# Reading side-chain changes in a minibinder interface

The target is the integron-associated effector binding protein domain-containing protein from Eubacteriales.

Target sequence, possibly a single domain: MCFRLQLGGFLCKGALPQALQKVNEMIYTEWLTATKDYEFAAGYCVEYYGDPMNYENGTADENYYCEIWIPVKKK

Starting binder: MMNIVMKVKKVGENLIVSVRVIDGDEVYEFELEVDKNGKATLKFVKTPINPKPLEYVLKIIELIYDRLKSHKDENMTVVIRPIKQ

Structure prediction before any mutation:
Amino acid sequence: MCFRLQLGGFLCKGALPQALQKVNEMIYTEWLTATKDYEFAAGYCVEYYGDPMNYENGTADENYYCEIWIPVKKK
Amino acid sequence: MMNIVMKVKKVGENLIVSVRVIDGDEVYEFELEVDKNGKATLKFVKTPINPKPLEYVLKIIELIYDRLKSHKDENMTVVIRPIKQ
């Protein structure tokens, strides 16, 4: 039976790059230090970017949407 | 350490995934079609095939497929970045 990786998912709304930087900071300074249940599983993270053509100001739009997915596993 | 950019387009029930892998000085570019069941096949190769980055990308797609399918966007960009220690 192979290992199963899980994805932690974090939503990010706002103008890039500041909105994404803020979420990254929260993940590494607060979430991962507070959790007892999960650890990094893969050594990479995944950044999901929505289509900037759907936004009046593209990636600078205050409503621009992206996500960060982090492969994790239970301790 | 591999950096990967995927440009994902929904076409019918399938995903077309255009992949660029940067591994130091090496660049690999290829295109995958992922069917409605999440099975990926190699559709198009711009660089010589290297099985190592191909296998790596296939495992990542397997992991993220459900999230990609659940989003409403028809065109998406996904970037895989190494975590700095």

All structures and binding outcomes here are computed predictions, not measurements.

## Step 1

Does the binder outperform the starting design, our baseline, with Ile60 to Val and Ile80 to Val?

Prediction: No, it performs on par, and the baseline stays.

Helix position 60 still rests against target Tyr44, and strand position 80 against target Tyr44 and Val46. Valine is one carbon smaller but appears large enough for this hydrophobic patch.

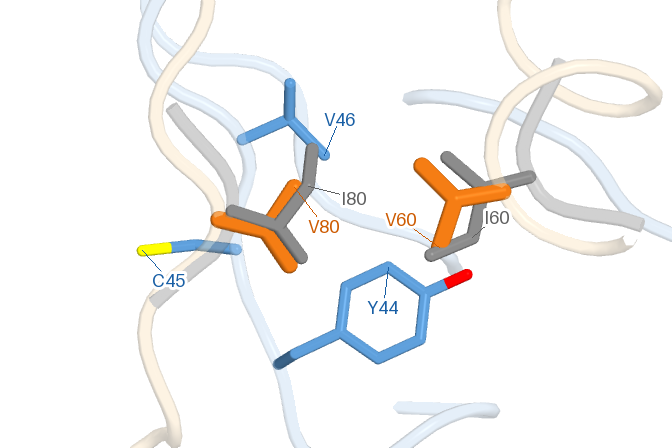
Ile80 to Val and Ile60 to Val near target Tyr44 and Val46, with old side chains gray, new ones orange and target residues blue. Here and below, any dashes link polar atoms that lie close in one sampled model; the text goes by what most predictions agree on, which may be fewer bonds.

## Step 2

Are Leu63 to Phe and Asp73 to Ala bad news for binding?

Prediction: Neither good nor bad, so neither is kept.

Phenylalanine meets the same nonpolar target residues as leucine: Leu5, Leu7 and Pro71. Binder position 73 trades its hydrogen bond to target Tyr48 for simple packing, which suggests that the bond is dispensable.

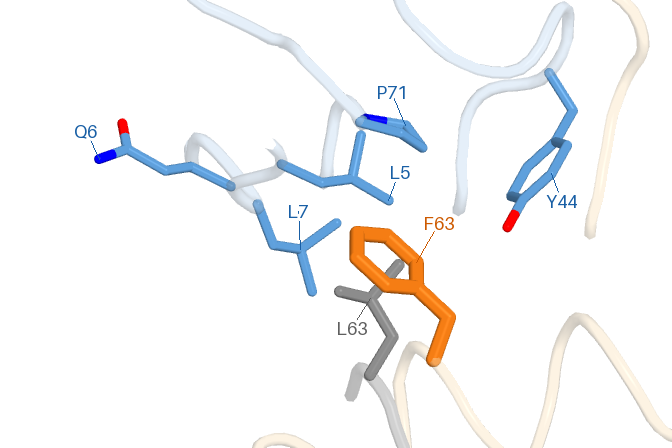
Leu63 to Phe beside target Leu5, Leu7 and Pro71.

## Step 3

Up, down or flat: where does binding go with Met76 to Ala and Arg81 to Gln?

Prediction: Flat, leaving the baseline as it is.

Even alanine at binder position 76 reaches target Tyr48. Glutamine replaces the salt bridge to target Glu47 with a hydrogen bond and keeps the backbone bond to target Cys45, so a neutral polar side chain seems sufficient here.

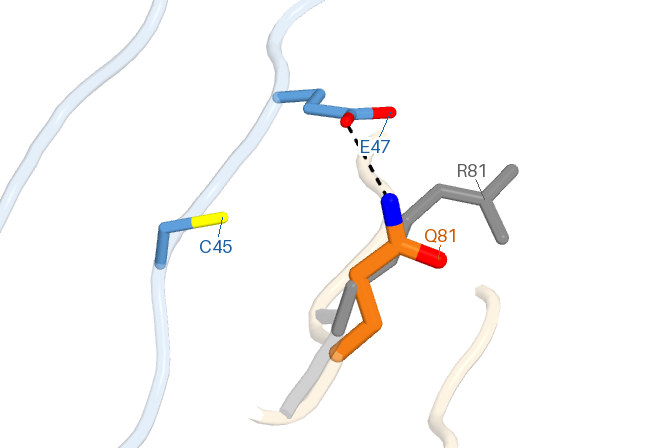
Arg81 to Gln with target Cys45 and Glu47.

## Step 4

True or false: Leu63 to Ala, Asn75 to Ser and Arg81 to Lys together alter binding very little?

Prediction: True, and the baseline holds.

Alanine gives up leucine's packing against target Leu5, Leu7 and Pro71. Serine forms a hydrogen bond to target Asp51, which asparagine only grazes, and lysine preserves the salt bridge to target Glu47. The loss and gain may cancel, or both may be minor.

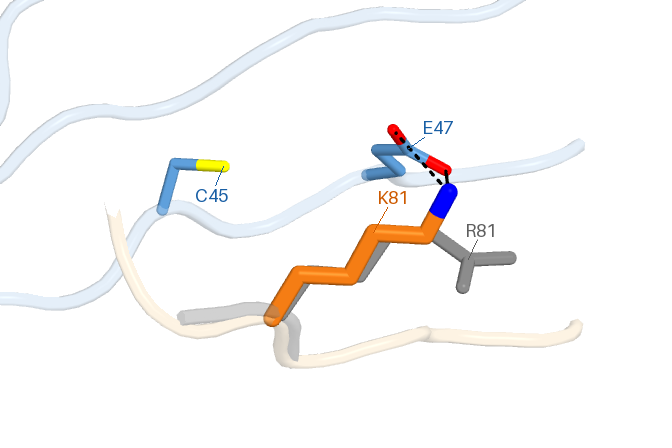
Arg81 to Lys with target Cys45 and Glu47.

## Step 5

Do Leu68 to Asn and Arg81 to Glu affect how the binder holds the target?

Prediction: They seem to: binding weakens, and both are dropped.

Leucine lies against target Trp69, whereas polar asparagine finds no lasting partner. Glutamate retains the backbone bond to target Cys45 but puts a negative charge beside target Glu47 in place of a salt bridge. Lost packing, repulsion or both could be responsible.

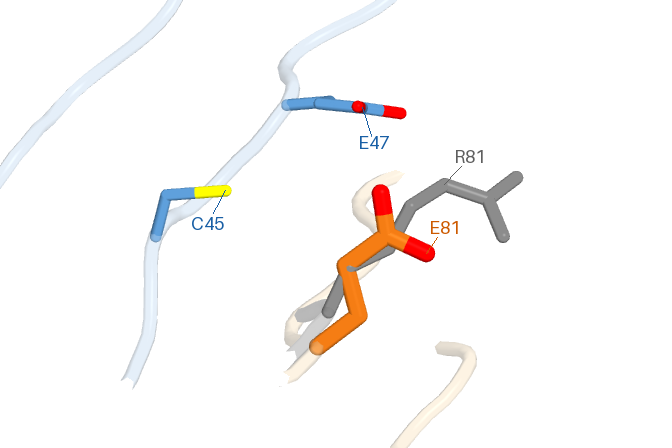
Arg81 to Glu with target Cys45 and Glu47.

## Step 6

Does a variant with Tyr56 to Ile, Leu63 to Asp and Val79 to Tyr outperform the baseline?

Prediction: No, it underperforms and is set aside.

Binder position 56 loses its hold on target Tyr44. Aspartate hydrogen-bonds to that tyrosine and still touches target Leu5, but leaves target Leu7 and Pro71. Binder position 79 keeps its contacts with target Glu47 and Tyr49. A charge on a nonpolar patch is a plausible cost, though it is not tested alone.

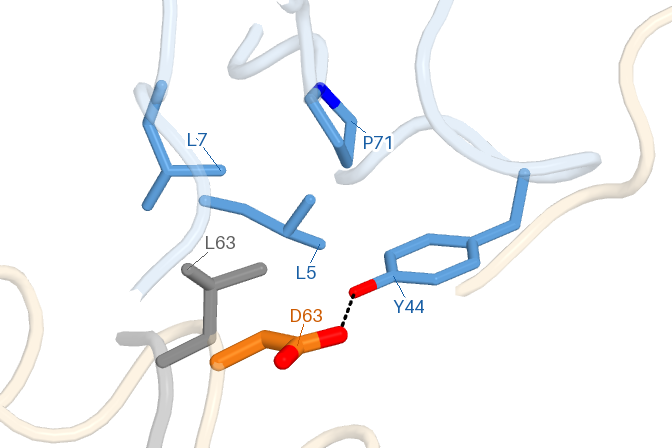
Leu63 to Asp among target Leu5, Leu7, Tyr44 and Pro71.

## Step 7

Would Tyr56 to Phe with Lys72 to Glu be bad news for the binder?

Prediction: No, nor good news, and the baseline stands.

Phenylalanine still leans on target Tyr44, so the hydroxyl at binder position 56 looks unnecessary. Binder loop position 72 has no stable target contact with either charge, which may explain why the reversal is tolerated.

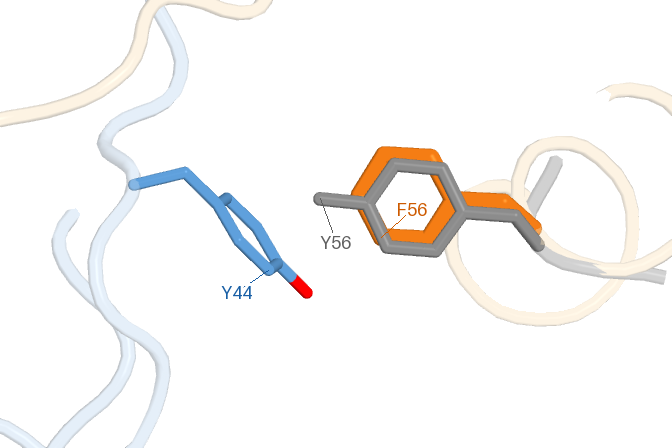
Tyr56 to Phe beside target Tyr44.

## Step 8

Is binding up, down or flat after Arg67 to Phe and Asp73 to Ile?

Prediction: Down, by a wide margin, so the pair is discarded.

In the baseline, binder Arg67 hydrogen-bonds to the backbone of target Leu7 and lies against that leucine and target Trp69. Binder Asp73 bonds to target Tyr48. Neither new side chain can make such bonds, and the variant cannot be placed reliably. Since step 2 tolerates losing the aspartate, suspicion falls on losing the arginine, although a branched isoleucine might also disturb the loop.

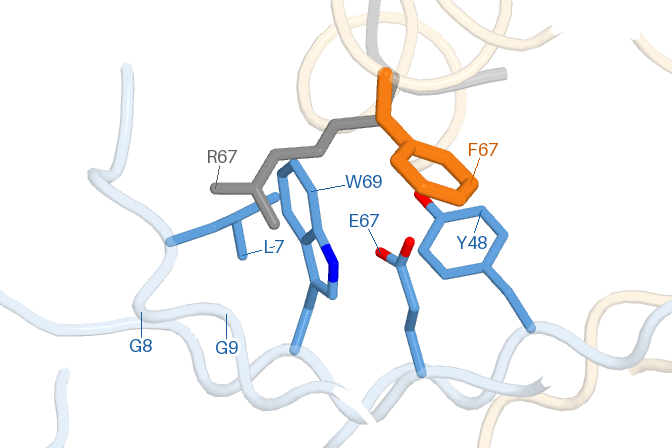
Arg67 to Phe near target Leu7, Glu67 and Trp69.

## Step 9

True or false: Arg81 to Lys and Ile83 to Met make little difference to binding?

Prediction: True, and neither is carried forward.

Lysine again pairs with target Glu47. Methionine keeps isoleucine's packing against target Phe40, Gly43 and Tyr44, along with the backbone bond to that glycine. It also reaches target Cys45, with no evident benefit.

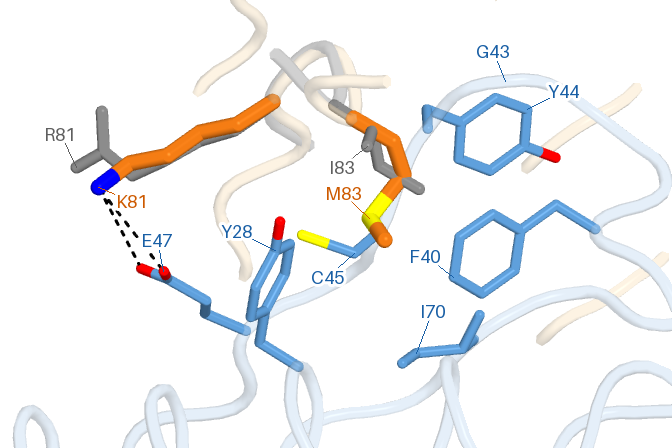
Ile83 to Met and Arg81 to Lys near target Phe40, Tyr44, Cys45 and Glu47.

## Step 10

Do Leu63 to Phe, Asp73 to Glu and Val78 to His have any effect on binding?

Prediction: Apparently so: binding weakens sharply, and the baseline remains.

The modelled complex is too uncertain to read new contacts from. Step 2 tolerates the same phenylalanine, which points toward the other changes. Binder Val78 only brushes target Val46, Glu47 and Tyr48, but a bulkier, polar histidine might upset the strand pairing there. Lengthening binder Asp73, which bonds to target Tyr48, could also contribute.

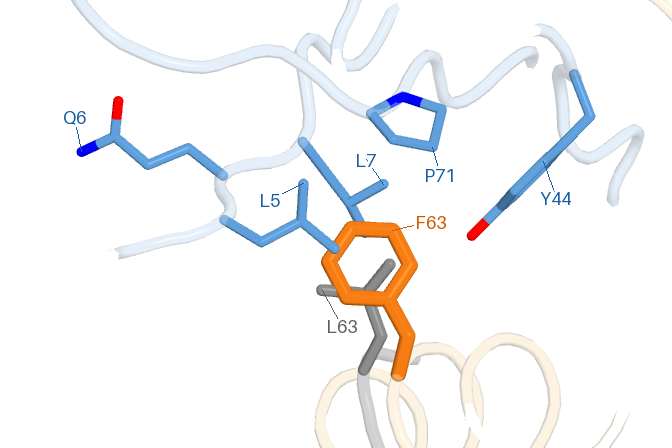
Leu63 to Phe with target Leu5, Leu7, Tyr44 and Pro71.

## Step 11

Is it fair to say that Ile60 to Leu with Ile64 to Leu beats the baseline?

Prediction: No, the two designs are level, and the isoleucines stay.

Binder position 60 remains on target Tyr44, while position 64 keeps target Trp69 and adds target Val46. Elsewhere, binder Tyr56 slips off target Tyr44. This face of the helix appears to accept either branching pattern.

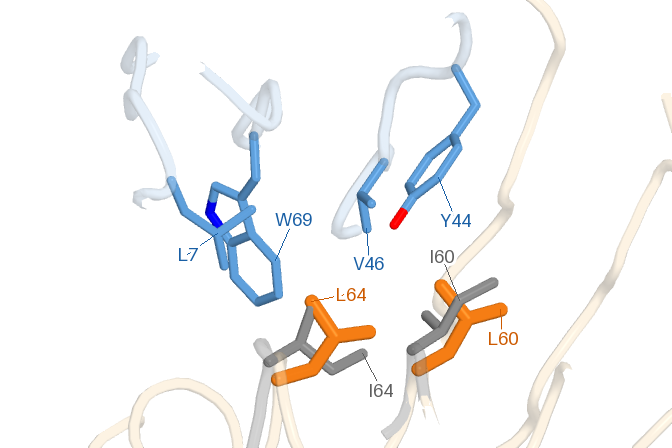
Ile64 to Leu and Ile60 to Leu near target Tyr44, Val46 and Trp69.

## Step 12

Is it bad news to combine Leu63 to Phe with Val79 to Glu?

Prediction: Neither bad nor good, so the baseline is unchanged.

Phenylalanine covers leucine's patch and adds target Gln6. Glutamate brings a like charge close to target Glu47, yet keeps the backbone bond to it and the packing against target Tyr49. Nearby negative charge is evidently not always costly, unless the phenylalanine is compensating.

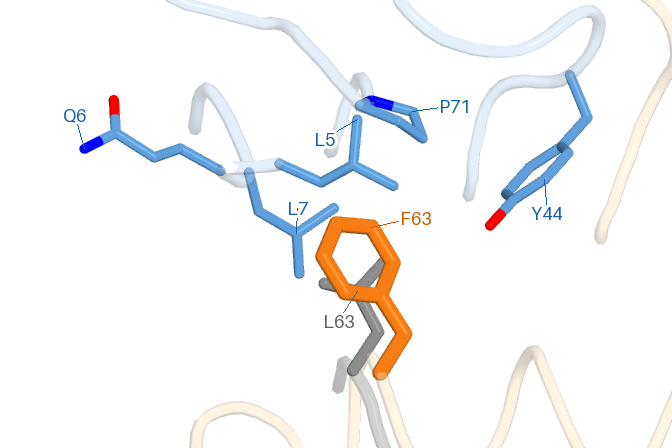
Leu63 to Phe beside target Leu5, Gln6, Leu7 and Pro71.

## Step 13

Up, down or flat: how does binding respond to Tyr56 to Trp, Ile80 to Val and Ile83 to Arg?

Prediction: Up, and all three changes enter the baseline.

Tryptophan stays on target Tyr44, and valine on target Tyr44 and Val46. Like isoleucine, arginine packs against target Phe40 and Tyr44 and makes a backbone bond to target Gly43. It also reaches target Tyr28 and hydrogen-bonds to the backbone of target Ala42.

Arginine's long nonpolar stem and polar tip may suit a site that mixes rings with exposed backbone. The valine brings no gain in step 1, but the broader tryptophan ring could share the credit.

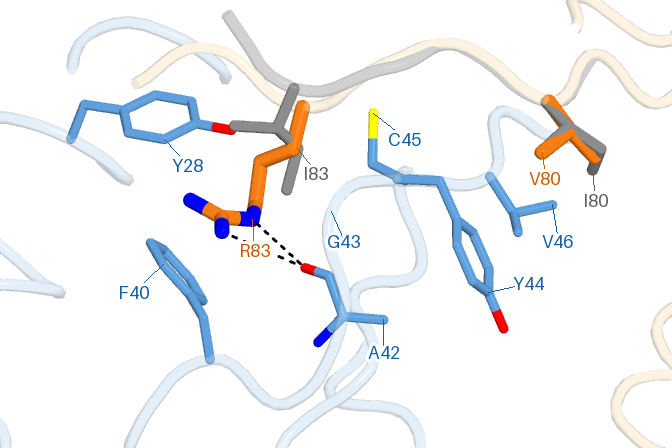
Ile83 to Arg and Ile80 to Val among target Tyr28, Phe40, Ala42, Tyr44 and Val46.

## Step 14

True or false: against the new baseline, Met76 to Val and Thr77 to Phe hardly shift binding?

Prediction: True, so they are not adopted.

Valine maintains methionine's contact with target Tyr48. At binder position 77, packing moves from target Tyr49 to target Pro52, while the backbone bond to the tyrosine survives. Backbone pairing may matter more than side-chain identity along this stretch.

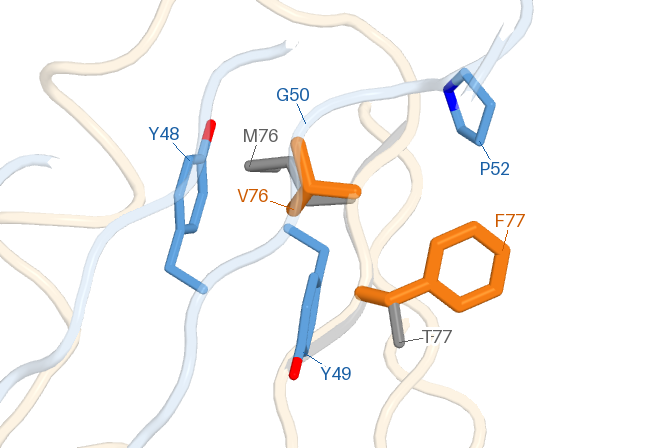
Thr77 to Phe and Met76 to Val near target Tyr48, Tyr49 and Pro52.

## Step 15

Do His71 to Met and Lys84 to Pro influence binding?

Prediction: They seem to: binding improves, and both join the baseline.

Histidine touches target Tyr48 and hydrogen-bonds to target Glu67. Methionine gives up that bond and lies against both target Tyr48 and Trp69, an aromatic surface likely to suit a flexible nonpolar chain. Binder Leu68 also regains the contact with target Trp69 that it loses in step 13. Proline, like lysine, touches target Tyr28 and may stiffen the binder's tail. Either change could supply the gain.

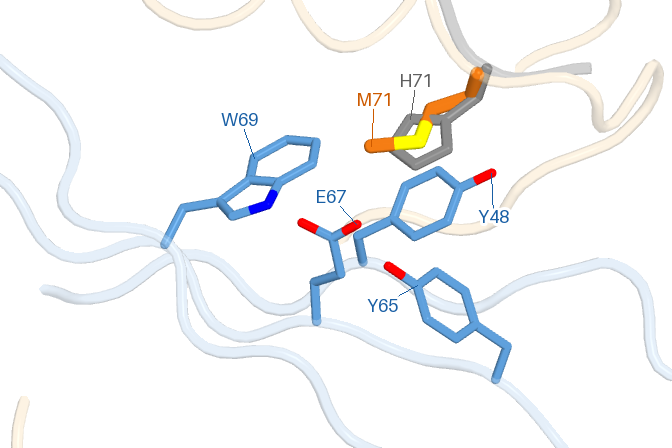
His71 to Met with target Tyr48, Glu67 and Trp69.

## Step 16

Does the variant carrying Val78 to Ser and Arg83 to Gln outperform the baseline?

Prediction: No, it falls far short and is not kept.

No dependable arrangement on the target emerges, so only the old contacts offer clues. Glutamine may not match arginine's reach to the backbone of target Ala42. As in step 10, a polar residue replaces binder Val78, whose faint target contacts explain little. That valine may instead support the binder's own strand.

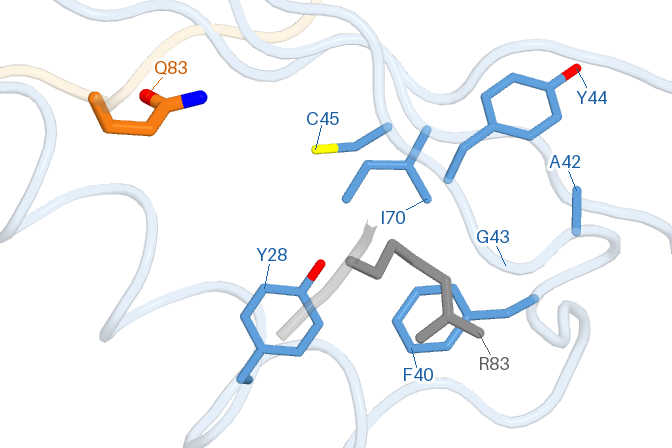
Arg83 to Gln, with the variant superimposed on the baseline's pose, near target Phe40, Ala42, Gly43 and Tyr44.

## Step 17

Are Leu68 to Lys and Arg83 to Gln bad news for binding?

Prediction: Yes, very bad news, and the baseline is retained.

Lysine abandons leucine's packing against target Tyr48 and Trp69. Glutamine loses target Ala42 and Cys45, though it bonds to the backbone of target Tyr44. Binder Met71 also leaves target Trp69, and binder Arg67 loses its bond to target Leu7. New salt bridges from the helix to target Arg4 and Glu67 do not make up the difference. The result echoes both step 5 and step 16, so neither change can be blamed alone.

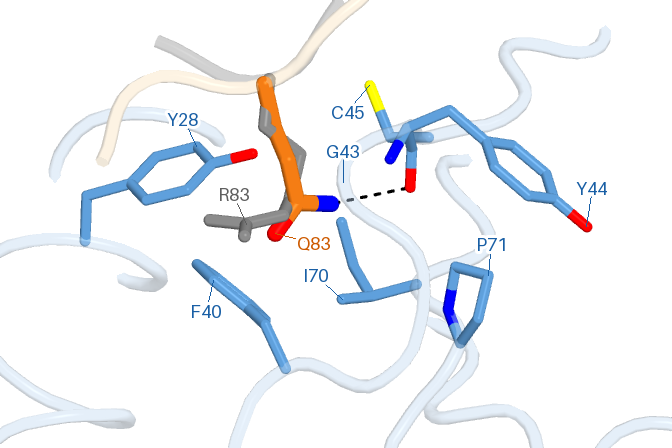
Arg83 to Gln near target Phe40, Gly43, Tyr44 and Cys45.

## What the predictions favor

The best design comes from step 15 and is predicted to bind far better than the start. It carries Tyr56 to Trp, His71 to Met, Ile80 to Val, Ile83 to Arg and Lys84 to Pro.

Final binder: MMNIVMKVKKVGENLIVSVRVIDGDEVYEFELEVDKNGKATLKFVKTPINPKPLEWVLKIIELIYDRLKSMKDENMTVVVRPRPQ

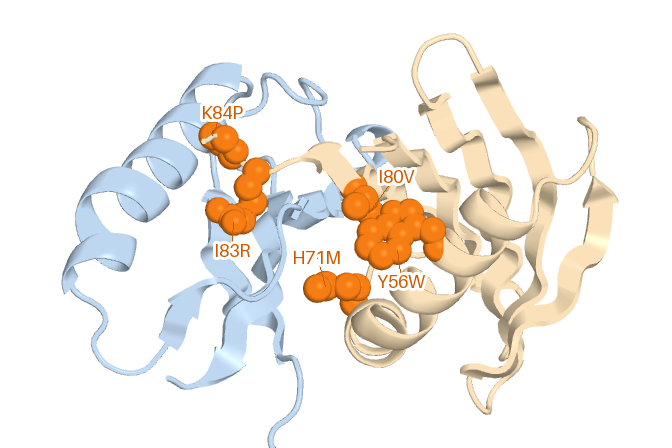
The final complex, with the target pale blue, the binder pale orange and side chains that differ from the start as orange spheres.

The predictions favor a binder that pairs with the target's strand, with backbone bonds from binder positions 77, 79, 81 and 83 to target Tyr49, Glu47, Cys45 and Gly43. Side chains at binder positions 76, 77 and 79 have latitude, and 81 accepts arginine, lysine or glutamine. The favored combination has arginine at 83, supplying both packing and a hydrogen bond, followed by proline.

They also favor nonpolar cover beside that strand: an aromatic ring at binder position 56 and aliphatic residues at 60 and 80 for target Tyr44, and hydrophobic residues at 64, 68 and 71 for the surface formed by target Tyr48 and Trp69. Binder Arg67, bonded to the backbone of target Leu7, looks worth preserving.

The changes to avoid, each inferred from combinations, are polar residues at binder positions 68 and 78, acids at 63 and 81, phenylalanine at 67 and glutamine at 83.